How does a small protein grip a surface where an exposed strand edge lies beside a helical face dotted with charges? The strand offers backbone hydrogen bonds, the helical face mixes acidic, basic and greasy side chains, and every polar group that a binder covers must be repaid for the water it loses. This is the problem posed by a DUF1949 domain-containing protein from Actinomycetes, approached here with an 85-residue minibinder. All the structures and binding outcomes that follow are computed predictions, and none has been measured.

The target sequence: MPDLTLRGGVGSRVSAEIDVKRSRFLCRIVRVDTEDAARAAIDAARVEHWGARHHCSAFMVGPSGTPDQVRRSNDDGEPSGTAGRPMLEALAGRGLVDCVAVVTRYFGGTLLGAGGLVRAYSDAVLTTIDLAESRGLLVARERRELFRLALSHADAGRIEAELRQRGVLILGTTYGENAVLSIAGDDAEKLGAIVAQVTAGATELEAIGHEWVDVERESHP

The starting binder: SVEADKEAFIEMAKNAARRMLAADDGDDDGEELIIRAVIEDPAANTTLPPKAVLHKGGGKVNISFQFISIINGVESRETRTATVS

Folding the sequences together gives this model.
């Protein structure tokens, strides 16, 4: 399952509201890139909806399947385990990362019970994700490895053209004593083999790290 | 487009209906769910958020949709229905 997030970068958001037994559950999902940004979005919802008794939240920051991913939830006065955890599970089950869901609840006079709350908080988040997906607002997050390749000025243009023809992603070139190509890819071994072939082994890729990028996807069947 | 936005909302509501049908709880018949889309646009917008009312019963979910727009100061209301089983 690919990691998904909201199109448009940090601060992008989508909202939906559900009513269950006359209680209102207003869900807002916000694109964030840090835990501090997630907490700021939660605080903003509290300020905006200061008359509500509950501003339950869940957030996922960082790539799935890594030890650095931060996952947090908060029941905010709802019974333990009835709000934040269902919301977090809804995000995780849909592959969402780099976002916070905040559900503001206005009590409607009818008690839902613990099972009803679990379902309502989950449905509020899932409905909002469905709306985002149906509107084409979900993009994939992909890691790409970063490299540099130092070339003589005499060879740089020809080699760059050959690499592009083979589908190599070249982010740019820096000119100094040598021409240094900035290159990205998802498979260092494949990329290294292509470079060796194109350069006749005269120079090698230097790995310099990675980045995460938003990648467009088909949003409708 | 306006029609694409309506179709997106309809598909979201149908997914919610499928979750209502898949739920294993003791109070199946008569369950109601109301959904509103909220679009946070800082520019003034005369189109009101769409609404869906979902009623579960008899092994299916009936959905009523309301779409409201204001064009040249005139309110236009459109309703649609769907059934998910």
């Amino acid at each position: 399952m690919p990691d998904l997030t909201l199109r448009g970068g940090v601060g992008s958001r989508v909202s939906a509201e559900i009513d269950v037994k006359r209680s209102r559950f207003l869900c807002r999902i916000v694109r964030v890139d840090t835990e501090d940004a997630a907490r700021a979005a939660i605080d903003a919802a509290r300020v905006e909806h200061w008359g509500a008794r509950h501003h339950c939240s869940a957030f996922m920051v960082g790539p799935s399947g890594t030890p650095d991913q931060v996952r947090r939830s908060n029941d905010d006065g709802e019974p333990s385990g009835t709000a934040g955890r269902p919301m977090l599970e809804a995000l995780a089950g849909r592959g969402l990362v780099d976002c916070v869901a905040v559900v503001t609840r206005y009590f409607g006079g009818t008690l839902l019970g613990a099972g009803g709350l679990v379902r309502a908080y989950s449905d509020a988040v899932l409905t909002t994700i469905d709306l985002a997906e149906s509107r084409g607002l979900l993009v994939a997050r992909e890691r790409r490895e970063l490299f540099r390749l130092a070339l003589s000025h005499a060879d740089a243009g020809r080699i760059e053209a050959e690499l592009r023809q083979r589908g190599v992603l070249i982010l740019g070139t820096t000119y100094g004593e040598n021409a240094v190509l900035s290159i990205a890819g998802d498979d260092a071994e494949k990329l290294g083999a292509i470079v060796a072939q194109v350069t006749a082994g005269a120079t090698e890729l230097e790995a310099i790290g990675h980045e995460w990028v938003d990648v467009e996807r088909e949003s409708h069947p | 487009s306006v029609e694409a936005d309506k179709e997106a909302f309809i598909e979201m509501a149908k997914n919610a209906a499928r979750r209502m049908l898949a739920a294993d709880d003791g109070d199946d018949d008569g369950e109601e769910l109301i959904i509103r889309a909220v679009i946070e646009d800082p520019a003034a917008n005369t189109t009101l958020p769409p609404k869906a009312v979902l009623h579960k019963g008899g092994g299916k979910v009936n959905i009523s949709f309301q779409f409201i727009s204001i064009i040249n100061g005139v309110e236009s209301r459109e309703t649609r229905t769907a059934t998910v089983s």

On the target, the strand runs from Ser15 to Val20, and the helical face includes Arg119, Asp123, Leu126, Thr127, Asp130, Leu131, Ser134 and Arg135. The binder lays its first helix against that face and its first strand along the target's. Each round makes substitutions in the best design so far and is compared with it.

What happens with Asn15→Pro/Leu33→Met? Asn15, in the binder's first helix, rests against target Asp130, and Leu33, in its first strand, touches target Ile18. The pair is predicted to bind better, and both substitutions are carried forward. Pro15 still meets Asp130, while Met33 reaches target Val20 and Asp123 as well as Ile18. The longer, flexible methionine may fill the space between strand and helix more fully, but neither substitution can be credited alone.

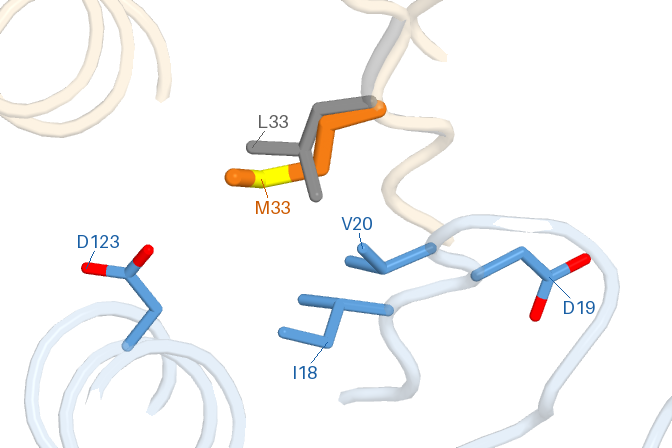
Leu33→Met near target Ile18, Asp19, Val20 and Asp123, with the old side chain in gray, the new one in orange and the target's residues in blue. Dashes in these pictures mark polar contacts in a single prediction; the description keeps to bonds found in a majority of the models.

What does Arg19→Glu do in the binder's first helix? The arginine forms salt bridges with target Asp123 and Asp130, hydrogen-bonds to Thr127 and leans on Leu126, though it also lies near the like charge of Arg94. Predicted affinity falls steeply, and no reliable bound arrangement emerges. The likely reason is that an acid, set between the target's aspartates, turns attraction into repulsion.

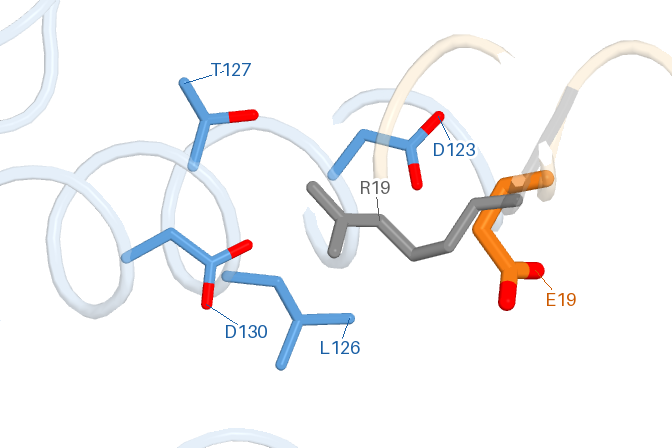
Arg19→Glu with target Asp123, Leu126, Thr127 and Asp130.

How does the design respond to Glu31→Ala? Glu31, in the binder's first strand, makes a salt bridge with target Arg119. The variant scores far below the best design so far. Ala31 has no lasting contact with the target, and the binder sits differently, which suggests that the charge pair helps hold it in position.

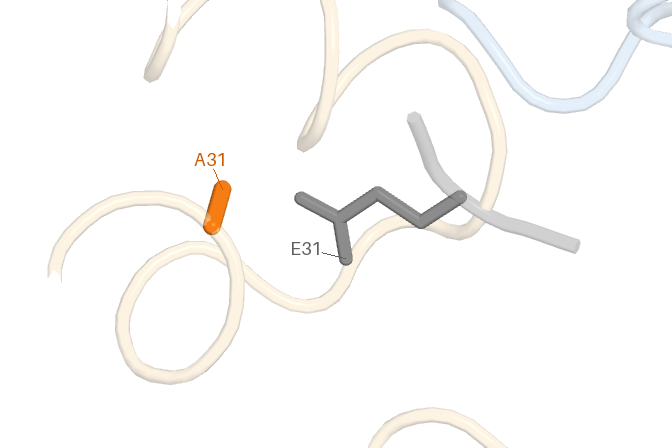
Glu31→Ala, with the old binder laid onto the new pose and no target residue near enough to draw.

What follows from Ile35→Asn, further along that strand? The isoleucine lies against target Thr127. The design is predicted to bind much worse, and its placement on the target becomes uncertain. A branched hydrocarbon suits both a strand and the methyl group of threonine, whereas an amide here probably gives up water without finding good partners.

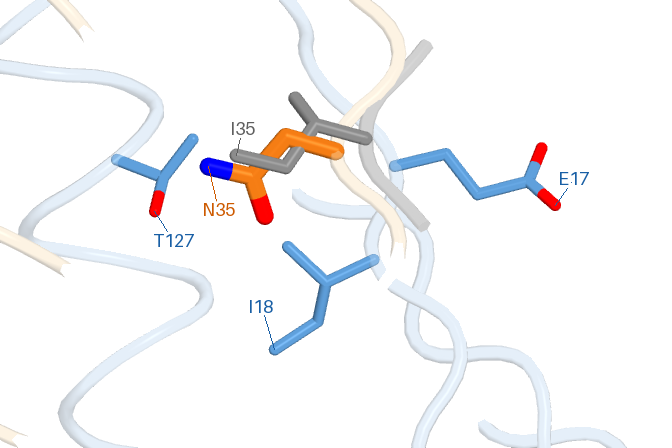
Ile35→Asn with target Glu17, Ile18 and Thr127.

Where does Glu40→Pro lead? Glu40, in the binder's second strand, touches target Arg13 and hydrogen-bonds to Ser15. The substitution is predicted to be harmless, but brings no gain and is not kept. Pro40 makes no persistent contact, so the glutamate's interactions seem to contribute little.

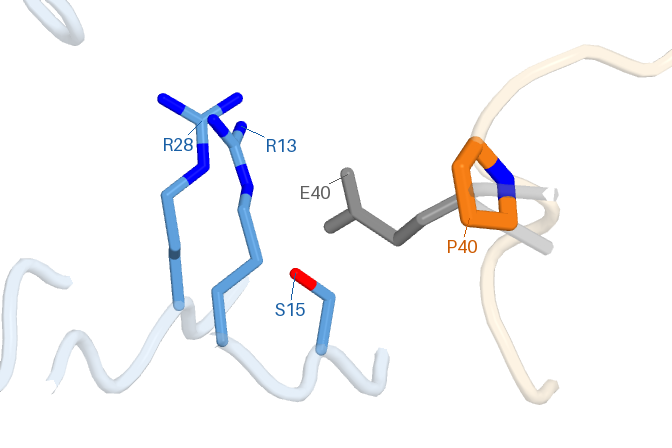
Glu40→Pro with target Arg13, Ser15 and Arg28.

What is the effect of Ala8→His in the binder's first helix? The alanine nestles against target Ser134 and Arg135, and its backbone hydrogen-bonds to Ser134. Predicted affinity falls. His8 touches Ser134 and hydrogen-bonds to that residue's backbone, but the contact with Arg135 is gone, as is the one between binder Glu40 and target Arg13. The ring may be too bulky for so close an approach.

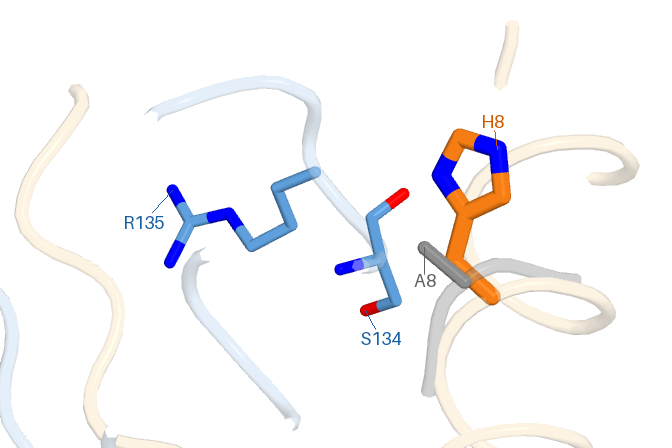
Ala8→His with target Ser134 and Arg135.

What comes of Asp25→Asn? This aspartate sits in a binder loop and, like Glu31, forms a salt bridge with target Arg119. The variant scores level with the best design so far, which stays in place. Neutral Asn25 only grazes the arginine. Glu31 appears to be the more important partner, perhaps because a strand holds its charge more firmly than a loop does.

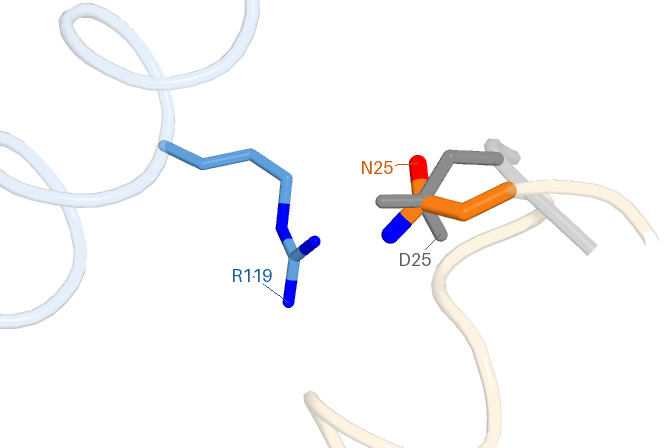
Asp25→Asn with target Arg119.

How does Arg19→Ile/Arg36→Lys fare? Binder Arg19 bridges target Asp123 and Asp130 while contacting Leu126 and Thr127. Arg36, in the binder's first strand, pairs its backbone with target Glu17 and forms salt bridges with Glu17 and Asp19. Together the substitutions are predicted to be very harmful, leaving no dependable model of the complex. Losing the positive charge at position 19 would fit the earlier glutamate result, but the lysine's share of the damage cannot be separated out.

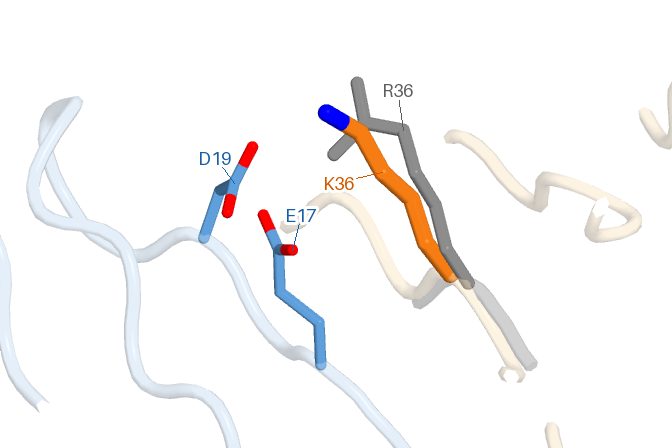
Arg36→Lys with target Glu17 and Asp19.

What about Ala37→Gln, in the loop after the binder's first strand? The alanine has only glancing contact with target Ser15, Leu131 and Arg135. Predicted affinity holds steady, and alanine stays. Gln37 merely brushes Leu131 and Arg135, so the longer side chain apparently finds room without finding a useful partner.

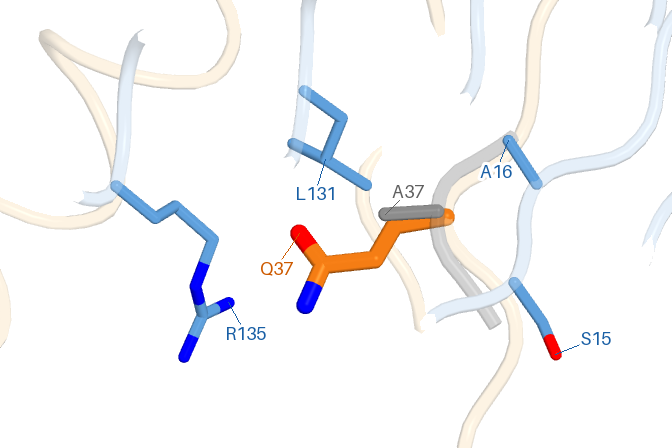
Ala37→Gln with target Ser15, Ala16, Leu131 and Arg135.

Next door in the loop, what does Val38→Ser change? The valine touches target Ser15 and Ala16 and shares a backbone hydrogen bond with Ser15. The design is predicted to bind about as well as before, and serine is not adopted. Ser38 still touches Ser15, but the backbone bond and the Ala16 contact disappear, along with binder Glu40's contact with target Arg13. This end of the strand pairing seems to bear little load.

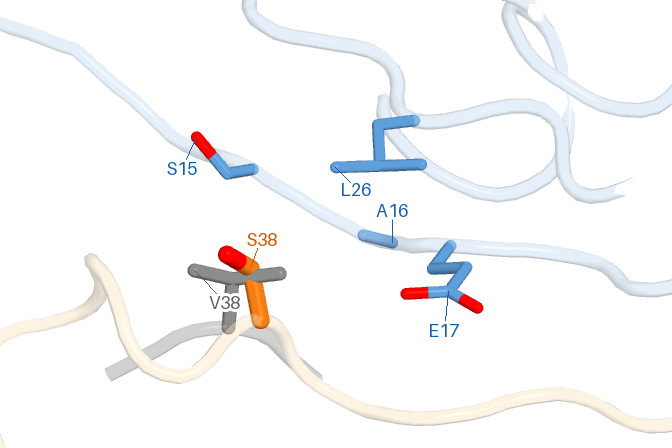
Val38→Ser with target Ser15, Ala16, Glu17 and Leu26.

What happens when the binder's first helix takes Pro15→Arg? The proline rests on target Asp130. The result scores neither above nor below the best design so far, so proline remains. Arg15 keeps that contact and forms salt bridges with target Asp130 and Glu133, but it also approaches Arg94. Repulsion there, plus the cost of ordering a long side chain, may cancel the new attraction.

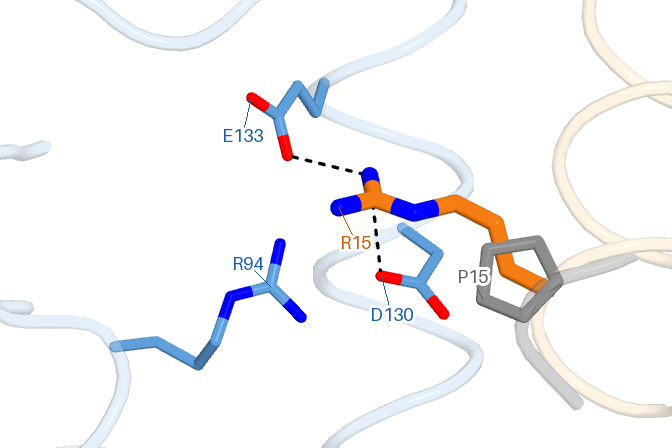
Pro15→Arg with target Arg94, Asp130 and Glu133.

How does Val38→Ile compare? Again the starting point is the binder's loop valine, touching target Ser15 and Ala16 and bonded to the Ser15 backbone. Predicted affinity is essentially unchanged, and valine is retained. Ile38 preserves those interactions and reaches target Leu26, while binder Ala8 loses touch with target Arg135. Taken with the serine result, this suggests a position fairly indifferent to size and polarity.

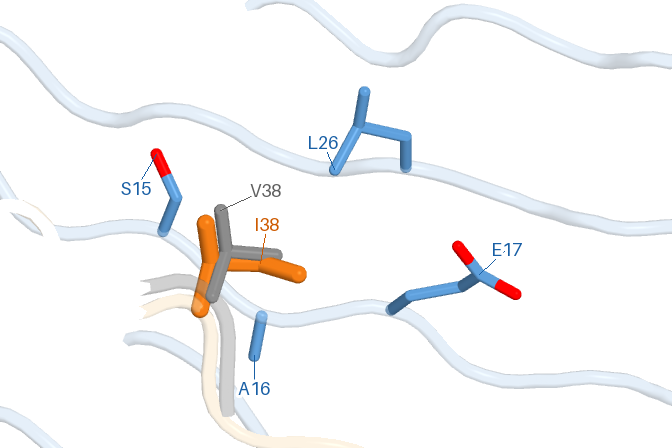
Val38→Ile with target Ser15, Ala16, Glu17 and Leu26.

What does Met12→Ala bring to the binder's first helix? The methionine lies against target Asp130 and Leu131. The substitution is predicted to be helpful and joins the best design so far. Ala12 touches the same residues, so the contacts alone do not explain the gain. Possibly a compact side chain that favors helices lets the surfaces meet with less crowding.

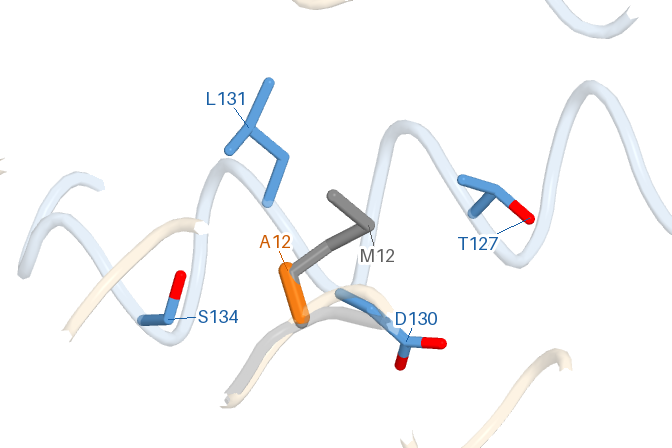
Met12→Ala with target Thr127, Asp130, Leu131 and Ser134.

What results from Glu11→Asp/Gln66→Asn? Neither Glu11, in the binder's first helix, nor Gln66, in its fourth strand, is in regular contact with the target. The variant scores about the same and is set aside. Asp11 just skims target Ser134, and Asn66 stays out of contact. Both substitutions shorten a side chain while keeping its chemistry, which probably leaves the interface much as it was.

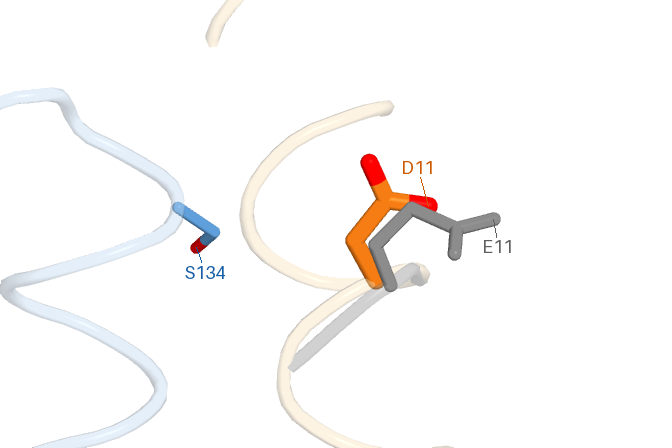
Glu11→Asp with target Ser134.

How does the binder's first strand take Ile34→Val? The isoleucine touches target Asp19, and their backbones are hydrogen-bonded. The change is predicted to be neutral, and isoleucine stays. Val34 keeps both interactions. Since both residues are branched and well suited to strands, the backbone pairing presumably matters more than the extra carbon.

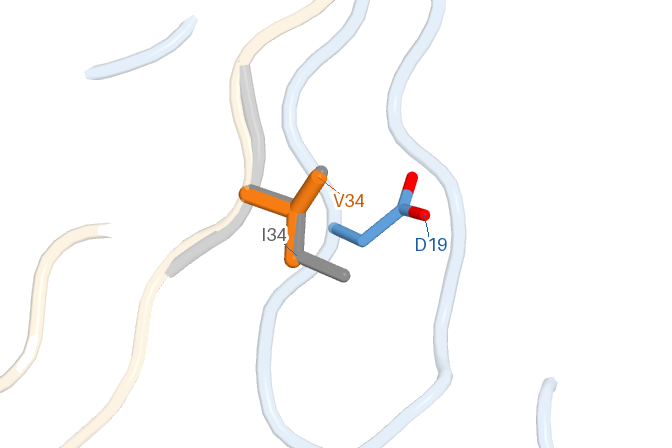
Ile34→Val with target Asp19.

What does Glu40→His do in the binder's second strand? In the best design so far, the glutamate lies against target Arg13, forms a salt bridge with it and hydrogen-bonds to Ser15. Predicted affinity neither rises nor falls appreciably, so glutamate remains. His40 has no stable contact. Binder Val38 slips off target Ser15 and Ala16 and gains a backbone hydrogen bond to Arg135. As with proline, this edge of the interface appears able to do without the acid.

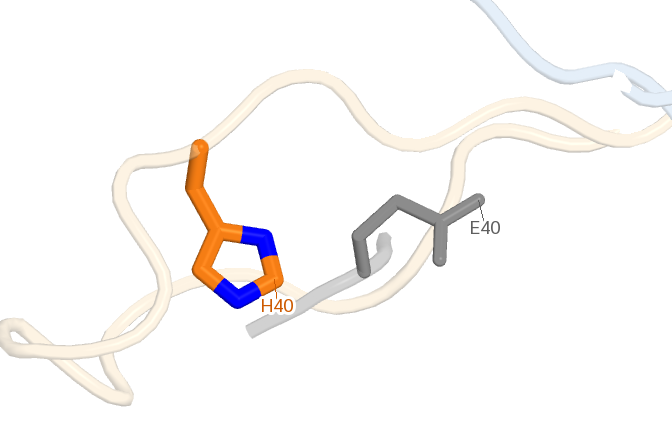
Glu40→His, with the old binder laid onto the new pose and no target residue near enough to draw.

What is the consequence of Pro49→Phe? This proline, in the binder's third strand, has no sustained contact with the target. The variant scores above the best design so far and replaces it. Phe49 does not engage the target either. Elsewhere, binder Ile39 comes to rest on target Arg135, Val38 stops leaning on Ser15 and Ala16, and Glu40 loses its salt bridge with Arg13. These shifts offer no clear explanation. Proline lacks the backbone NH used in strand pairing, so replacing it may steady the binder's own sheet.

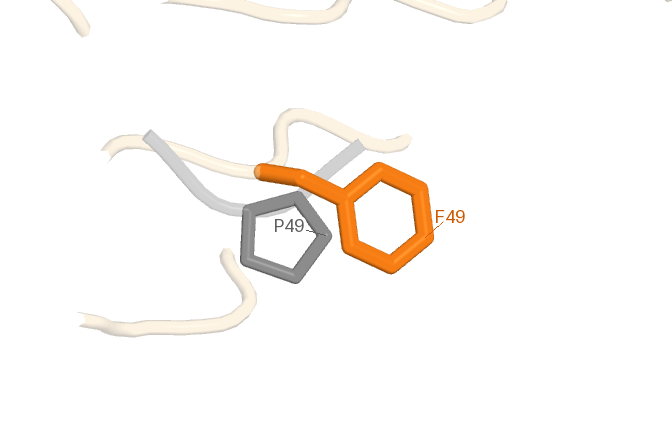
Pro49→Phe, with no target residue near enough to draw.

What does Glu32→Val do in the binder's first strand? The glutamate makes only faint contact with target Asp19 and Val20. The design is predicted to bind no better and no worse, and the substitution is dropped. Val32 lightly brushes Asp19, so this side chain probably has too little contact for its charge to matter.

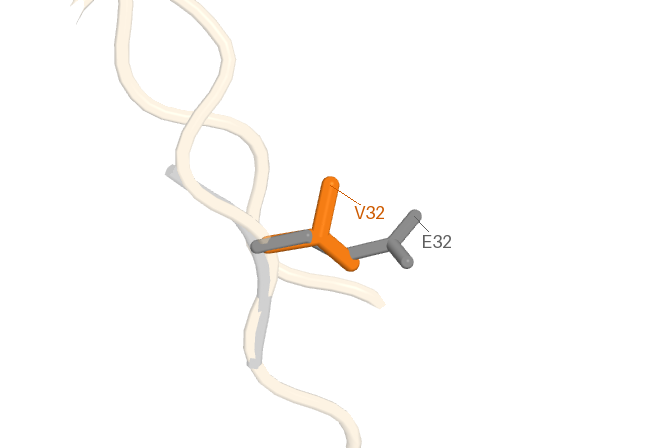
Glu32→Val, with no target residue near enough to draw.

The best design overall carries Met12→Ala/Asn15→Pro/Leu33→Met/Pro49→Phe. It is predicted to bind far better than the starting binder, and its interface is modelled with confidence.

Its sequence: SVEADKEAFIEAAKPAARRMLAADDGDDDGEEMIIRAVIEDPAANTTLFPKAVLHKGGGKVNISFQFISIINGVESRETRTATVS

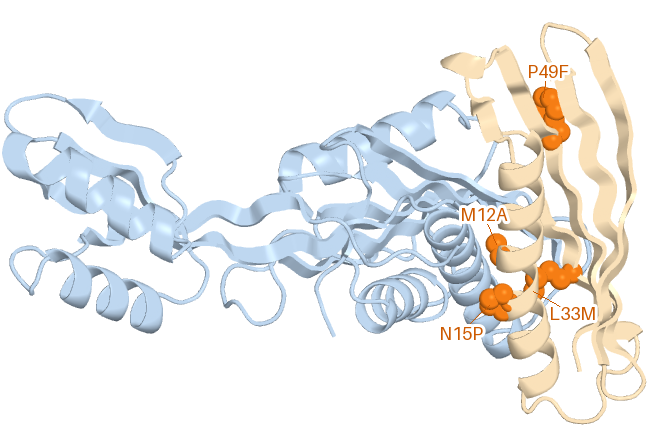
The whole final complex, with the target in pale blue, the binder in pale orange and the side chains that differ from the start as orange spheres.

For this target, the predictions favor a binder with arginine at position 19 between target Asp123 and Asp130, an acid at 31 facing target Arg119, and a branched hydrophobic residue at 35 against target Thr127. They favor small side chains at binder positions 8 and 12, where the helix approaches the target from Asp130 to Arg135. The modelled strand pairing runs through the backbones of binder Ile34 and Arg36, with the arginine also meeting target Glu17 and Asp19. Methionine at 33 fits against target Ile18, Val20 and Asp123, though its benefit, like the need for Arg36, is never tested alone. Away from the interface, phenylalanine is preferred to proline at 49.

The changes to avoid, by these predictions, are removing or reversing the charge at 19, stripping the acid from 31, making 35 polar and adding bulk at 8. Binder positions 25, 32, 37, 38 and 40 tolerate the substitutions tried, and extra salt bridges from position 15 bring no predicted gain.